# Antibody Fv design against Cphy_2398

The target is Cphy_2398, a UPF0102 family protein from Lachnoclostridium phytofermentans. The binder is a 233-residue antibody Fv.

Target sequence: MNKKVEGLTKETEAANYLSEQGYQILARNYRCRLGEIDIVARENGYLVFVEVKYRTNVEKGFPEEAITIQKQRRITNTAKYYLLVNRLPESTPCRFDVVVMLKEEIRLIKNAFDAYGS

Starting design: VH: QVQLVQSGAEVKKPGSSVKVSCKASGGSLDDNNANWVRQAPGQGLEWMGGITAILDKTNYAQKFQGRVTITADKSTSTAYMELSSLRSEDTAVYYCARPDNFLIPANEYDTVWGQGTTVTVSS VL: QSVLTQPPSASGTPGQRVTISCSGSSSDLLFPGVNWYQQLPGTAPKLLIYDGDKRPSGVPDRFSGSKSGTSASLAISGLQSEDEADYYCAALDSTTRETVFGGGIKLTVL

Co-folded model of the target and the binder:
Amino acid sequence: MNKKVEGLTKETEAANYLSEQGYQILARNYRCRLGEIDIVARENGYLVFVEVKYRTNVEKGFPEEAITIQKQRRITNTAKYYLLVNRLPESTPCRFDVVVMLKEEIRLIKNAFDAYGS
Amino acid sequence: QVQLVQSGAEVKKPGSSVKVSCKASGGSLDDNNANWVRQAPGQGLEWMGGITAILDKTNYAQKFQGRVTITADKSTSTAYMELSSLRSEDTAVYYCARPDNFLIPANEYDTVWGQGTTVTVSS
Amino acid sequence: QSVLTQPPSASGTPGQRVTISCSGSSSDLLFPGVNWYQQLPGTAPKLLIYDGDKRPSGVPDRFSGSKSGTSASLAISGLQSEDEADYYCAALDSTTRETVFGGGIKLTVL
């Protein structure tokens, strides 16, 4: 299975898991010229931007939960774009979550980083 | 695919209200976003407001604030625009459109417009 | 109050390349990107270009969008008689979150 198809399958599993956790999925694989966000959702009054990380090799354990500063910038800018095009004010309650997956096990890290650059 | 069918033409007196409907068919029921744009005779396009149903968000152009109400009924896939306190300058063709936003979905960007509803306001 | 300004008319001959302009009151108005709409006589508008330079499925590649400074442009290459229409630019006002339309430009194909 090529890695792109495997990644899309894992993002679907993450979206299903988030739905089971009470998230309302608004978009998957959201893209704009500023970057990509794996999942956009709403949960507990927040607009939530989710990065999905996965690993299939159990010997290495879960993927590193930390998101690089460069990736944080891209996700933040993409989220601002999302707010603008959906006519939402910058004051909209937002959160950045990470889902880490190892084979079939899933960990959800809420509020994994703050909006970068502001 | 998705088609937007609007209610028929209306003739109204000044001071009254008009409610235009916009029914989506042939598509998914989970996207009831609608924007309302009007065009007076011989004039350009003017955005009135819109609803992003999944976000429970309604936005109105400041020009129409207090006179326009936009709603959606997900069970019938129908959006509504009501304009009150009608004046002669409200004579126009009223369009609904979907999706409104400048989003770039991964695999489709079908902007669909309704056929337009002519509203004539005269005494 | 944000404003998009378009000349009222333009013309060209079949096969020619024409460029239609749209000037914003500031460069912020042209972000995230301008949409372009075609309106044939008696019909609803149709999206030609979104996000400044992207074409929806089914729009020929002879339509292209670009931006320079506070100006956005729609280029139509290989002009055809059916391209005779009104053309509108639209942008999102980043402060009010309202859609702002240009005044429209009537393109005549001679």
């Amino acid at each position: 299975m090529n890695k792109k198809v495997e990644g899309l399958t894992k993002e679907t599993e993450a979206a299903n898991y988030l739905s089971e956790q009470g998230y309302q999925i608004l978009a998957r694989n959201y893209r704009c010229r500023l970057g990509e966000i794996d999942i956009v959702a709403r949960e507990n009054g927040y607009l939530v931007f989710v990065e999905v990380k996965y690993r299939t090799n159990v010997e290495k354990g879960f993927p590193e939960e930390a998101i690089t500063i460069q990736k944080q910038r891209r996700i933040t800018n993409t989220a601002k774009y999302y707010l603008l095009v959906n006519r939402l004010p910058e004051s909209t309650p937002c959160r950045f979550d990470v889902v880490v997956m190892l084979k079939e096990e899933i960990r959800l890290i809420k509020n994994a980083f703050d909006a970068y650059g502001s | 695919q998705v088609q937007l069918v609007q209610s028929g033409a209306e003739v109204k007196k000044p001071g009254s209200s008009v409610k235009v409907s916009c029914k989506a068919s042939g598509g998914s029921l989970d996207d009831n976003n609608a924007n309302w744009v009007r065009q007076a005779p011989g004039q350009g396009l003017e955005w009135m407001g819109g609803i992003t149903a999944i976000l429970d968000k309604t936005n109105y152009a400041q020009k129409f604030q207090g006179r326009v109400t936009i709603t959606a009924d997900k069970s019938t896939s129908t959006a509504y625009m009501e304009l009150s306190s009608l004046r002669s300058e409200d004579t126009a063709v009223y369009y609904c459109a979907r999706p409104d936003n400048f989003l770039i979905p991964a695999n489709e960007y079908d902007t669909v417009w309704g056929q337009g509803t002519t509203v004539t306001v005269s005494s | 109050q944000s404003v998009l300004t378009q000349p009222p008319s333009a013309s060209g001959t079949p096969g020619q390349r024409v460029t239609i302009s749209c000037s914003g009151s500031s460069s912020d108005l042209l972000f995230p990107g301008v949409n372009w709409y075609q309106q044939l006589p008696g019909t609803a508008p149709k999206l030609l270009i979104y996000d400044g330079d992207k074409r929806p499925s089914g729009v020929p590649d002879r339509f292209s969008g670009s931006k320079s400074g506070t100006s956005a442009s729609l280029a139509i290459s290989g002009l055809q008689s059916e391209d005779e229409a009104d053309y509108y630019c639209a942008a999102l006002d980043s402060t009010t979150r309202e859609t702002v339309f240009g005044g429209g430009i009537k393109l005549t194909v001679l």

The site combines a helix bearing Y81, L84, V85 and N86, the following loop with R87 and L88, strand residues L26 and R42, and another loop with R33 and L34. Target residues have no prefix, while H: and L: mark the binder's heavy and light chains. Numbering is sequential along each chain and follows no antibody scheme.

Initially, CDR-H2 lies against the strands, CDR-H3 meets V85 and N86, CDR-L1 spans from R33 to the helix, and both chains surround R87. All structures and binding effects here are computed predictions, not laboratory measurements. Each mutant is built on and compared with the working design, the best one so far.

## H:L103D, L:F31Y and L:P32F

With H:L103D, L:F31Y and L:P32F, predicted binding is essentially unchanged. The larger L:F32 adds L34 and K80 to proline's contacts but loses the backbone hydrogen bond to R33. L:Y31 only grazes the target, H:D103 leaves V85 and N86, and the Fv shifts. Gains and losses may cancel, and the starting design stays.

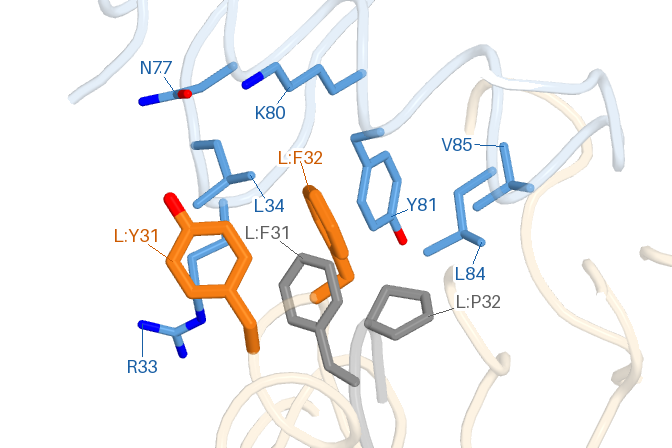
L:P32F and L:F31Y near R33, L34, Y81 and L84, with old side chains gray, new ones orange and target residues blue. These views use one predicted model apiece and draw its polar contacts as dashes; some don't hold up in repeat predictions, and the text doesn't count them.

## H:T52N, H:N101P and H:I104P

H:T52N, H:N101P and H:I104P are together predicted to strengthen binding. Threonine at H:52 hardly reaches N86, whereas the longer asparagine hydrogen-bonds to it, a natural pairing of amides. Neither proline makes a lasting contact, though both could stiffen CDR-H3. The gain comes despite lost salt bridges from H:D100 to R87 and L:D51 to R33. All three mutations enter the working design.

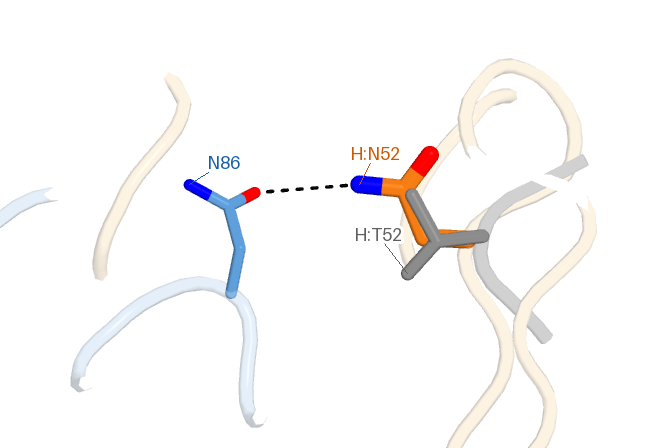
H:T52N beside target residue N86.

## H:L55F, H:P99E and H:N107K

The mutant carrying H:L55F, H:P99E and H:N107K is a better predicted binder. Leucine at H:55 touches L26 and N86. Phenylalanine gives up a backbone hydrogen bond to R42 but spreads across L26, R42, L47, Y82, N86 and L88, a largely nonpolar patch that plausibly suits a broad ring. H:E99 and H:K107 have no stable target partner but may act indirectly, as the H:D100 salt bridge to R87 returns. All three are carried forward.

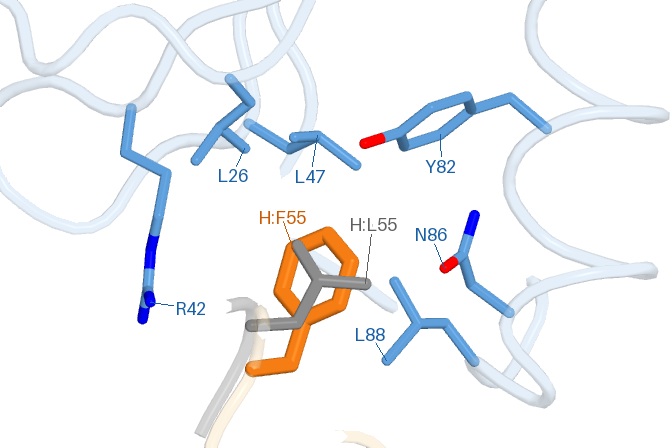
H:L55F among L26, R42, L47, Y82, N86 and L88.

## H:F102Q, L:F31Y and L:R97K

Combining H:F102Q, L:F31Y and L:R97K reduces predicted binding. H:Q102 gains a hydrogen bond to Y82 and L:Y31 adds L84, but L:K97 lacks arginine's packing against R87 and its bond to the L88 backbone. The Fv also moves, breaking the H:N52 bond to N86 and drawing H:F55 off L26 and R42. These losses appear to outweigh the gains, and the mutant is dropped.

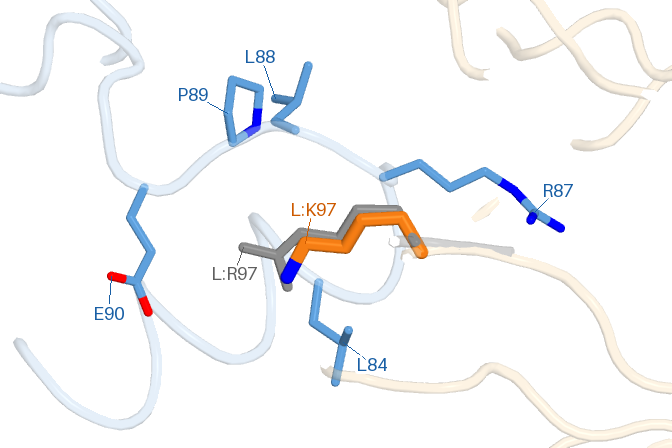
L:R97K beside L84, R87 and L88.

## H:L29I, H:L103N and L:F31Y

H:L29I, H:L103N and L:F31Y leave predicted binding about the same. H:N103 keeps leucine's contact with V85 and adds a hydrogen bond to N86, while L:Y31 holds L34 and Y81 but lets go of R33. H:29 stays out of contact. A neutral polar residue seems tolerable at H:103, but the working design stands.

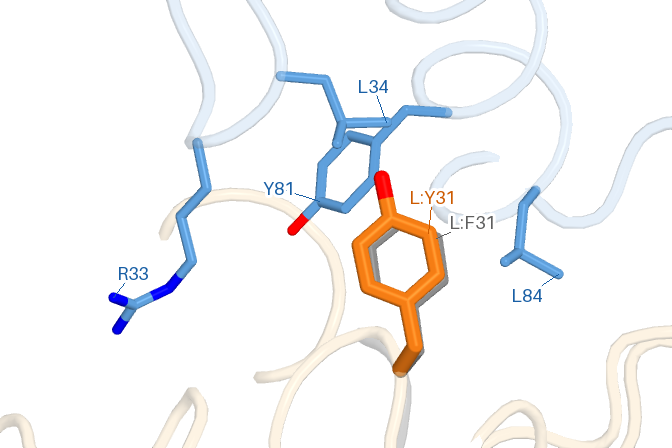
L:F31Y with R33, L34, Y81 and L84.

## H:F55L, H:L103D and L:F31Y

H:F55L, H:L103D and L:F31Y make a poorer predicted binder. Leucine at H:55 recovers the backbone bond to R42 but no longer reaches L47, Y82 or L88, and H:D103 only brushes V85. A new hydrogen bond from L:Y31 to the Y81 backbone does not make up the difference. Lost nonpolar contact is a likely cause, and nothing is retained.

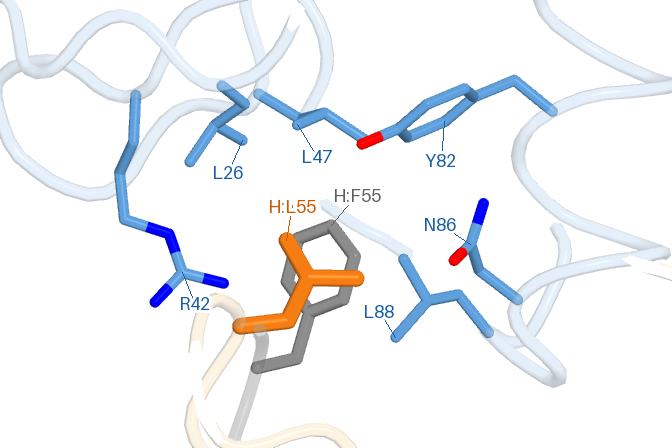
H:F55L facing L26, R42, L47, Y82 and L88.

## H:I54H, H:F55M and L:R97Y

The set H:I54H, H:F55M and L:R97Y is predicted to weaken binding. H:H54 rests on L26 as isoleucine does, but flexible H:M55 keeps only L26 from the ring's patch, plus a backbone bond to R42. L:Y97 lies along L84, R87, L88 and P89 without arginine's hydrogen bond to the L88 backbone. Either loss could be responsible, and the set is discarded.

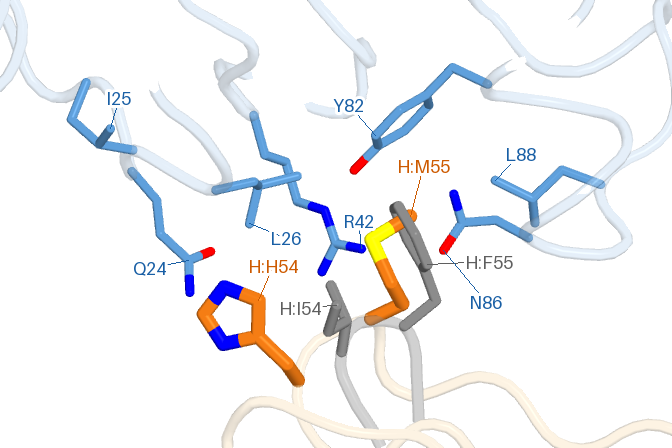
H:F55M and H:I54H near L26, R42, Y82 and L88.

## H:I54L, H:E108T, L:P32F and L:R97K

After H:I54L, H:E108T, L:P32F and L:R97K, predicted binding is roughly unchanged. H:L54 trades contact with L26 for a backbone bond to R42, and L:F32 trades V85 for L34. L:K97 loses L84 and the bond to L88, while H:108 has no steady partner either way. Lysine's losses may be offset in this combination, but none of the mutations is kept.

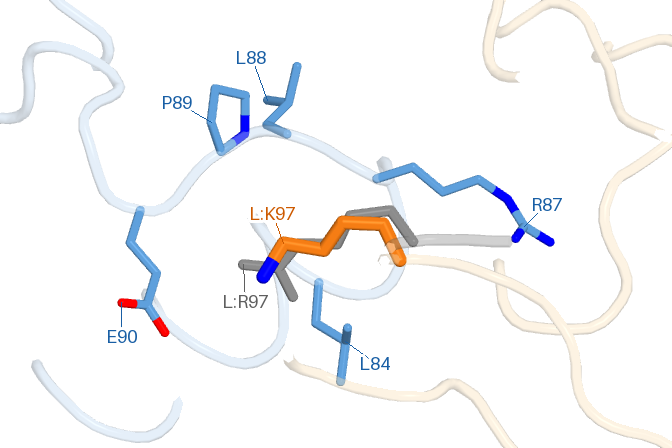
L:R97K alongside L84 and the loop from R87 to E90.

## H:F55Y, H:L103D and L:F31Y

With H:F55Y, H:L103D and L:F31Y, predicted binding is reduced. H:Y55 covers most of phenylalanine's patch and hydrogen-bonds to Y82, but loses L47, and the nearby H:N52 bond to N86 disappears. H:D103 sets a charge against nonpolar V85, and L:Y31 exchanges R33 for L84. The added polarity may fit poorly at either heavy-chain position. The working design stays.

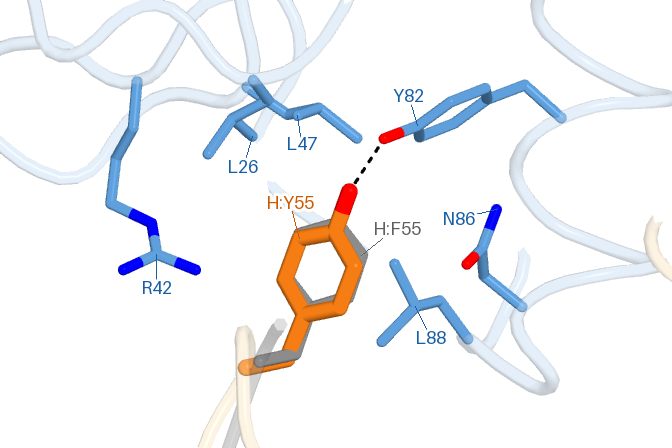
H:F55Y amid L26, L47, Y82, N86 and L88.

## H:P101N, H:F102N, H:L103D and L:P32A

The H:P101N, H:F102N, H:L103D and L:P32A mutant is a poorer predicted binder. H:N101 bonds to the V85 backbone and H:N102 to Y82, where the old residues make only glancing target contact. However, H:D103 leaves V85, the small L:A32 loses L84 and V85, and H:N52 releases N86. The new polar contacts apparently cannot replace these, and the mutant is set aside.

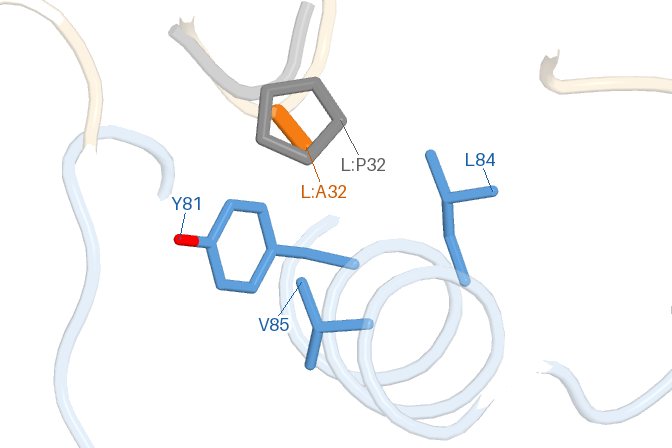
L:P32A opposite Y81, L84 and V85.

## H:N33S, H:I54L and H:E108N

H:N33S, H:I54L and H:E108N have little effect on predicted binding. H:L54 again swaps L26 for a backbone bond to R42, and the other two positions make no persistent contact before or after. V85 loses H:L103 and L:P32 but picks up H:P104. This looks like an even exchange, so the working design remains.

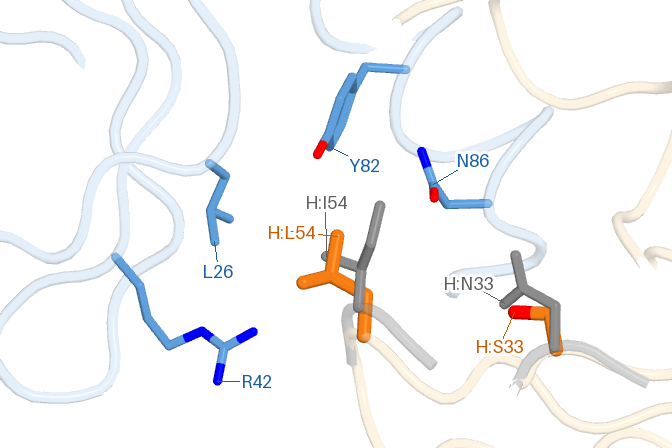
H:I54L and H:N33S with L26, R42, Y82 and N86.

## H:L103D, L:P32F and L:P56L

Together, H:L103D, L:P32F and L:P56L are predicted to weaken binding. H:D103 and L:F32 both give up V85, although the ring gains L34, and L:56 remains off the interface. Elsewhere, H:F55 slips from L26, Y82 and N86, suggesting that part of the cost arises away from the mutated positions. These changes are not adopted.

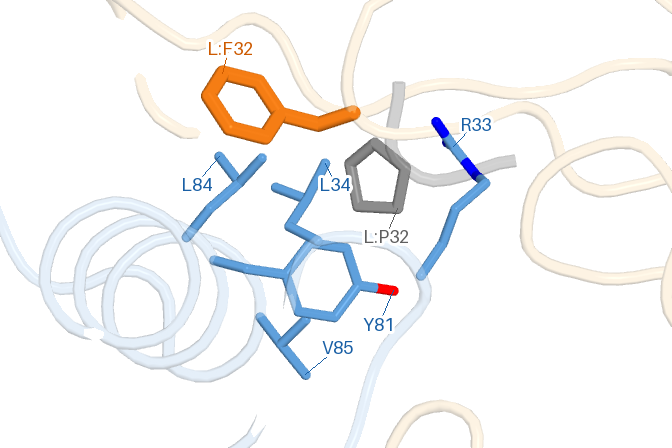
L:P32F near L34, Y81, L84 and V85.

## L:F31Y, L:P32F and L:T95S

L:F31Y, L:P32F and L:T95S slightly reduce predicted binding. L:Y31 retains L34 but loses R33 and Y81, while L:F32 covers L34, Y81 and L84 at the expense of V85. L:95 has no lasting contact in either form. The paired rings seem to offer no advantage in this setting, and the mutant is not kept.

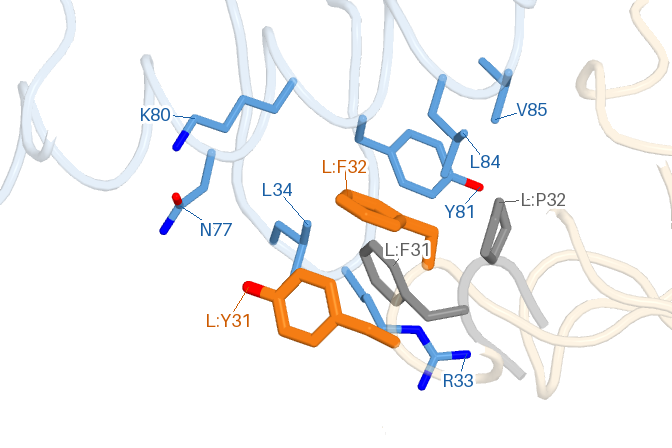
L:P32F and L:F31Y by R33, L34, Y81, L84 and V85.

## H:L103D, L:P32F and L:R97K

H:L103D, L:P32F and L:R97K yield a far poorer predicted binder. H:D103 bonds to N86 and L:F32 reaches L34 and K80, but both abandon V85. L:K97 loses L84 and the L88 backbone, H:F55 loses Y82, and the R87 salt bridge passes from H:D100 to H:E99. The earlier mutant with L:P56L in place of L:R97K suffers less, which implicates lysine here, although the contacts do not fully explain so large a drop. The working design is unaltered.

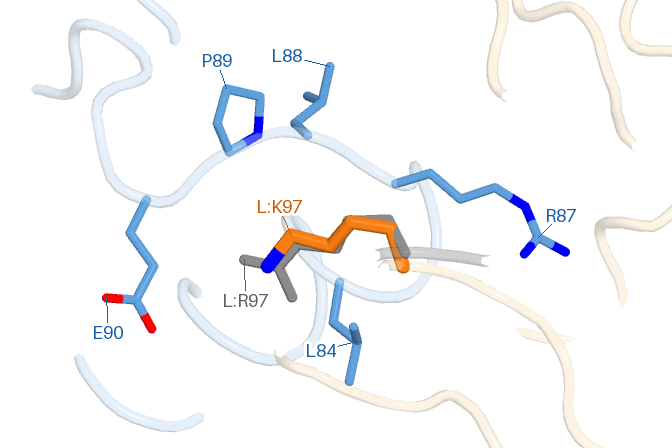
L:R97K next to L84, R87, L88 and P89.

## H:N32Y, H:F102Q, L:F31Y and L:P32F

With H:N32Y, H:F102Q, L:F31Y and L:P32F, predicted binding is improved. Where H:F102 merely skims V85 and R87, glutamine lies against Y82 and hydrogen-bonds to both Y82 and N86. L:Y31 keeps only L34, L:F32 covers L34, Y81 and L84, and H:Y32 makes no stable contact. As the Fv shifts, H:N59 bonds to the R87 backbone and L:L92 meets V85, while the H:D100 salt bridge is lost.

The same light-chain pair fares slightly worse than the working design when combined with L:T95S, so the heavy-chain changes probably matter. Yet H:F102Q also occurs in a poorer predicted binder alongside L:R97K, so any benefit seems to depend on context. All four mutations join the working design.

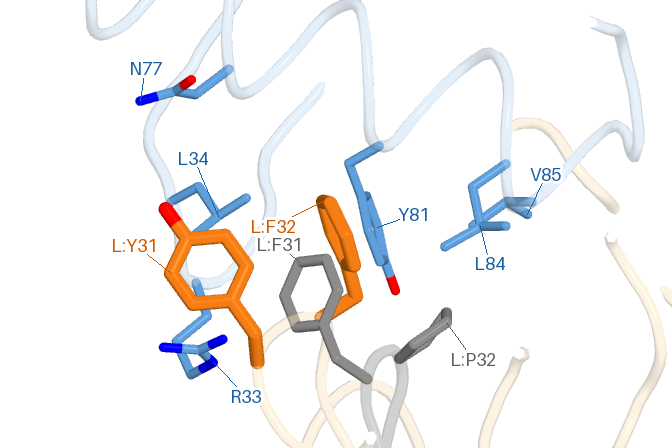
L:P32F and L:F31Y around L34, N77, Y81 and L84.

## H:Q102F, L:L30G and L:F32I

The combination H:Q102F, L:L30G and L:F32I is predicted to weaken binding. Phenylalanine at H:102 cannot make glutamine's hydrogen bonds to Y82 and N86. L:I32 exchanges L34 for V85, and L:G30 gains a backbone bond to R33. The Fv repositions, losing bonds from H:N52 and H:N59 to the target backbone and from H:I54 to R42. This supports a role for glutamine without isolating it, and the mutant is dropped.

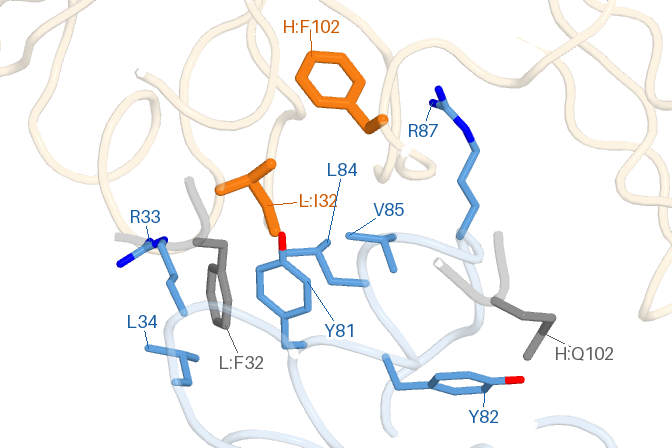
L:F32I and H:Q102F with L34, Y81, Y82, V85 and R87.

## The final design

The best design overall carries H:N32Y, H:T52N, H:L55F, H:P99E, H:N101P, H:F102Q, H:I104P, H:N107K, L:F31Y and L:P32F. It is a far better predicted binder than the starting design, with moderate confidence in its modelled interface.

Final sequence: VH: QVQLVQSGAEVKKPGSSVKVSCKASGGSLDDYNANWVRQAPGQGLEWMGGINAIFDKTNYAQKFQGRVTITADKSTSTAYMELSSLRSEDTAVYYCAREDPQLPPAKEYDTVWGQGTTVTVSS VL: QSVLTQPPSASGTPGQRVTISCSGSSSDLLYFGVNWYQQLPGTAPKLLIYDGDKRPSGVPDRFSGSKSGTSASLAISGLQSEDEADYYCAALDSTTRETVFGGGIKLTVL

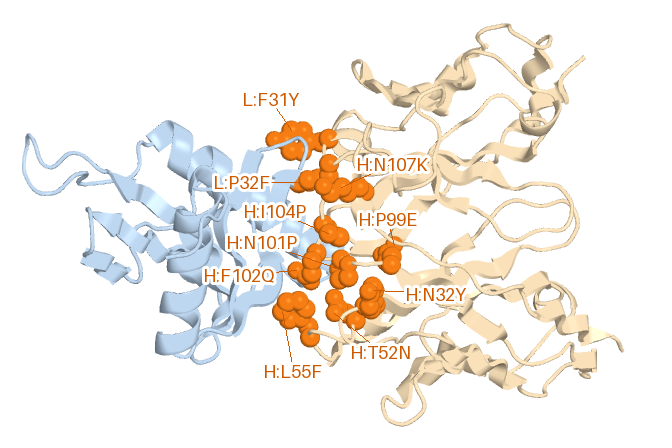
The whole final complex, with the target pale blue, the binder pale orange and side chains that differ from the start as orange spheres.

## What this target wants from a binder

Every mutant changes several residues, so preferences at single positions are inferences. The predictions favor phenylalanine at H:55, covering the patch around L26, L47, Y82 and L88. They also favor neutral amides facing the helix: asparagine at H:52 for N86, and glutamine at H:102 for Y82 and N86, with H:P101 alongside.

On the light chain, arginine at L:97 suits the end of the helix, lying against L84 and R87 while bonding to the L88 backbone. H:W47, H:N59 and L:T99 complete the surroundings of R87. Nonpolar residues at L:32 and L:92 cover Y81, L84 and V85, although the L:Y31 and L:F32 pair is favored only together with H:Y32 and H:Q102.

The predictions argue against leucine, methionine or tyrosine at H:55, against replacing L:R97, and against aspartate at H:103, none of which appears in an improved mutant. Extra hydrogen bonds or salt bridges do not reliably improve predicted binding. The favored designs add polar contacts while keeping the nonpolar patches covered.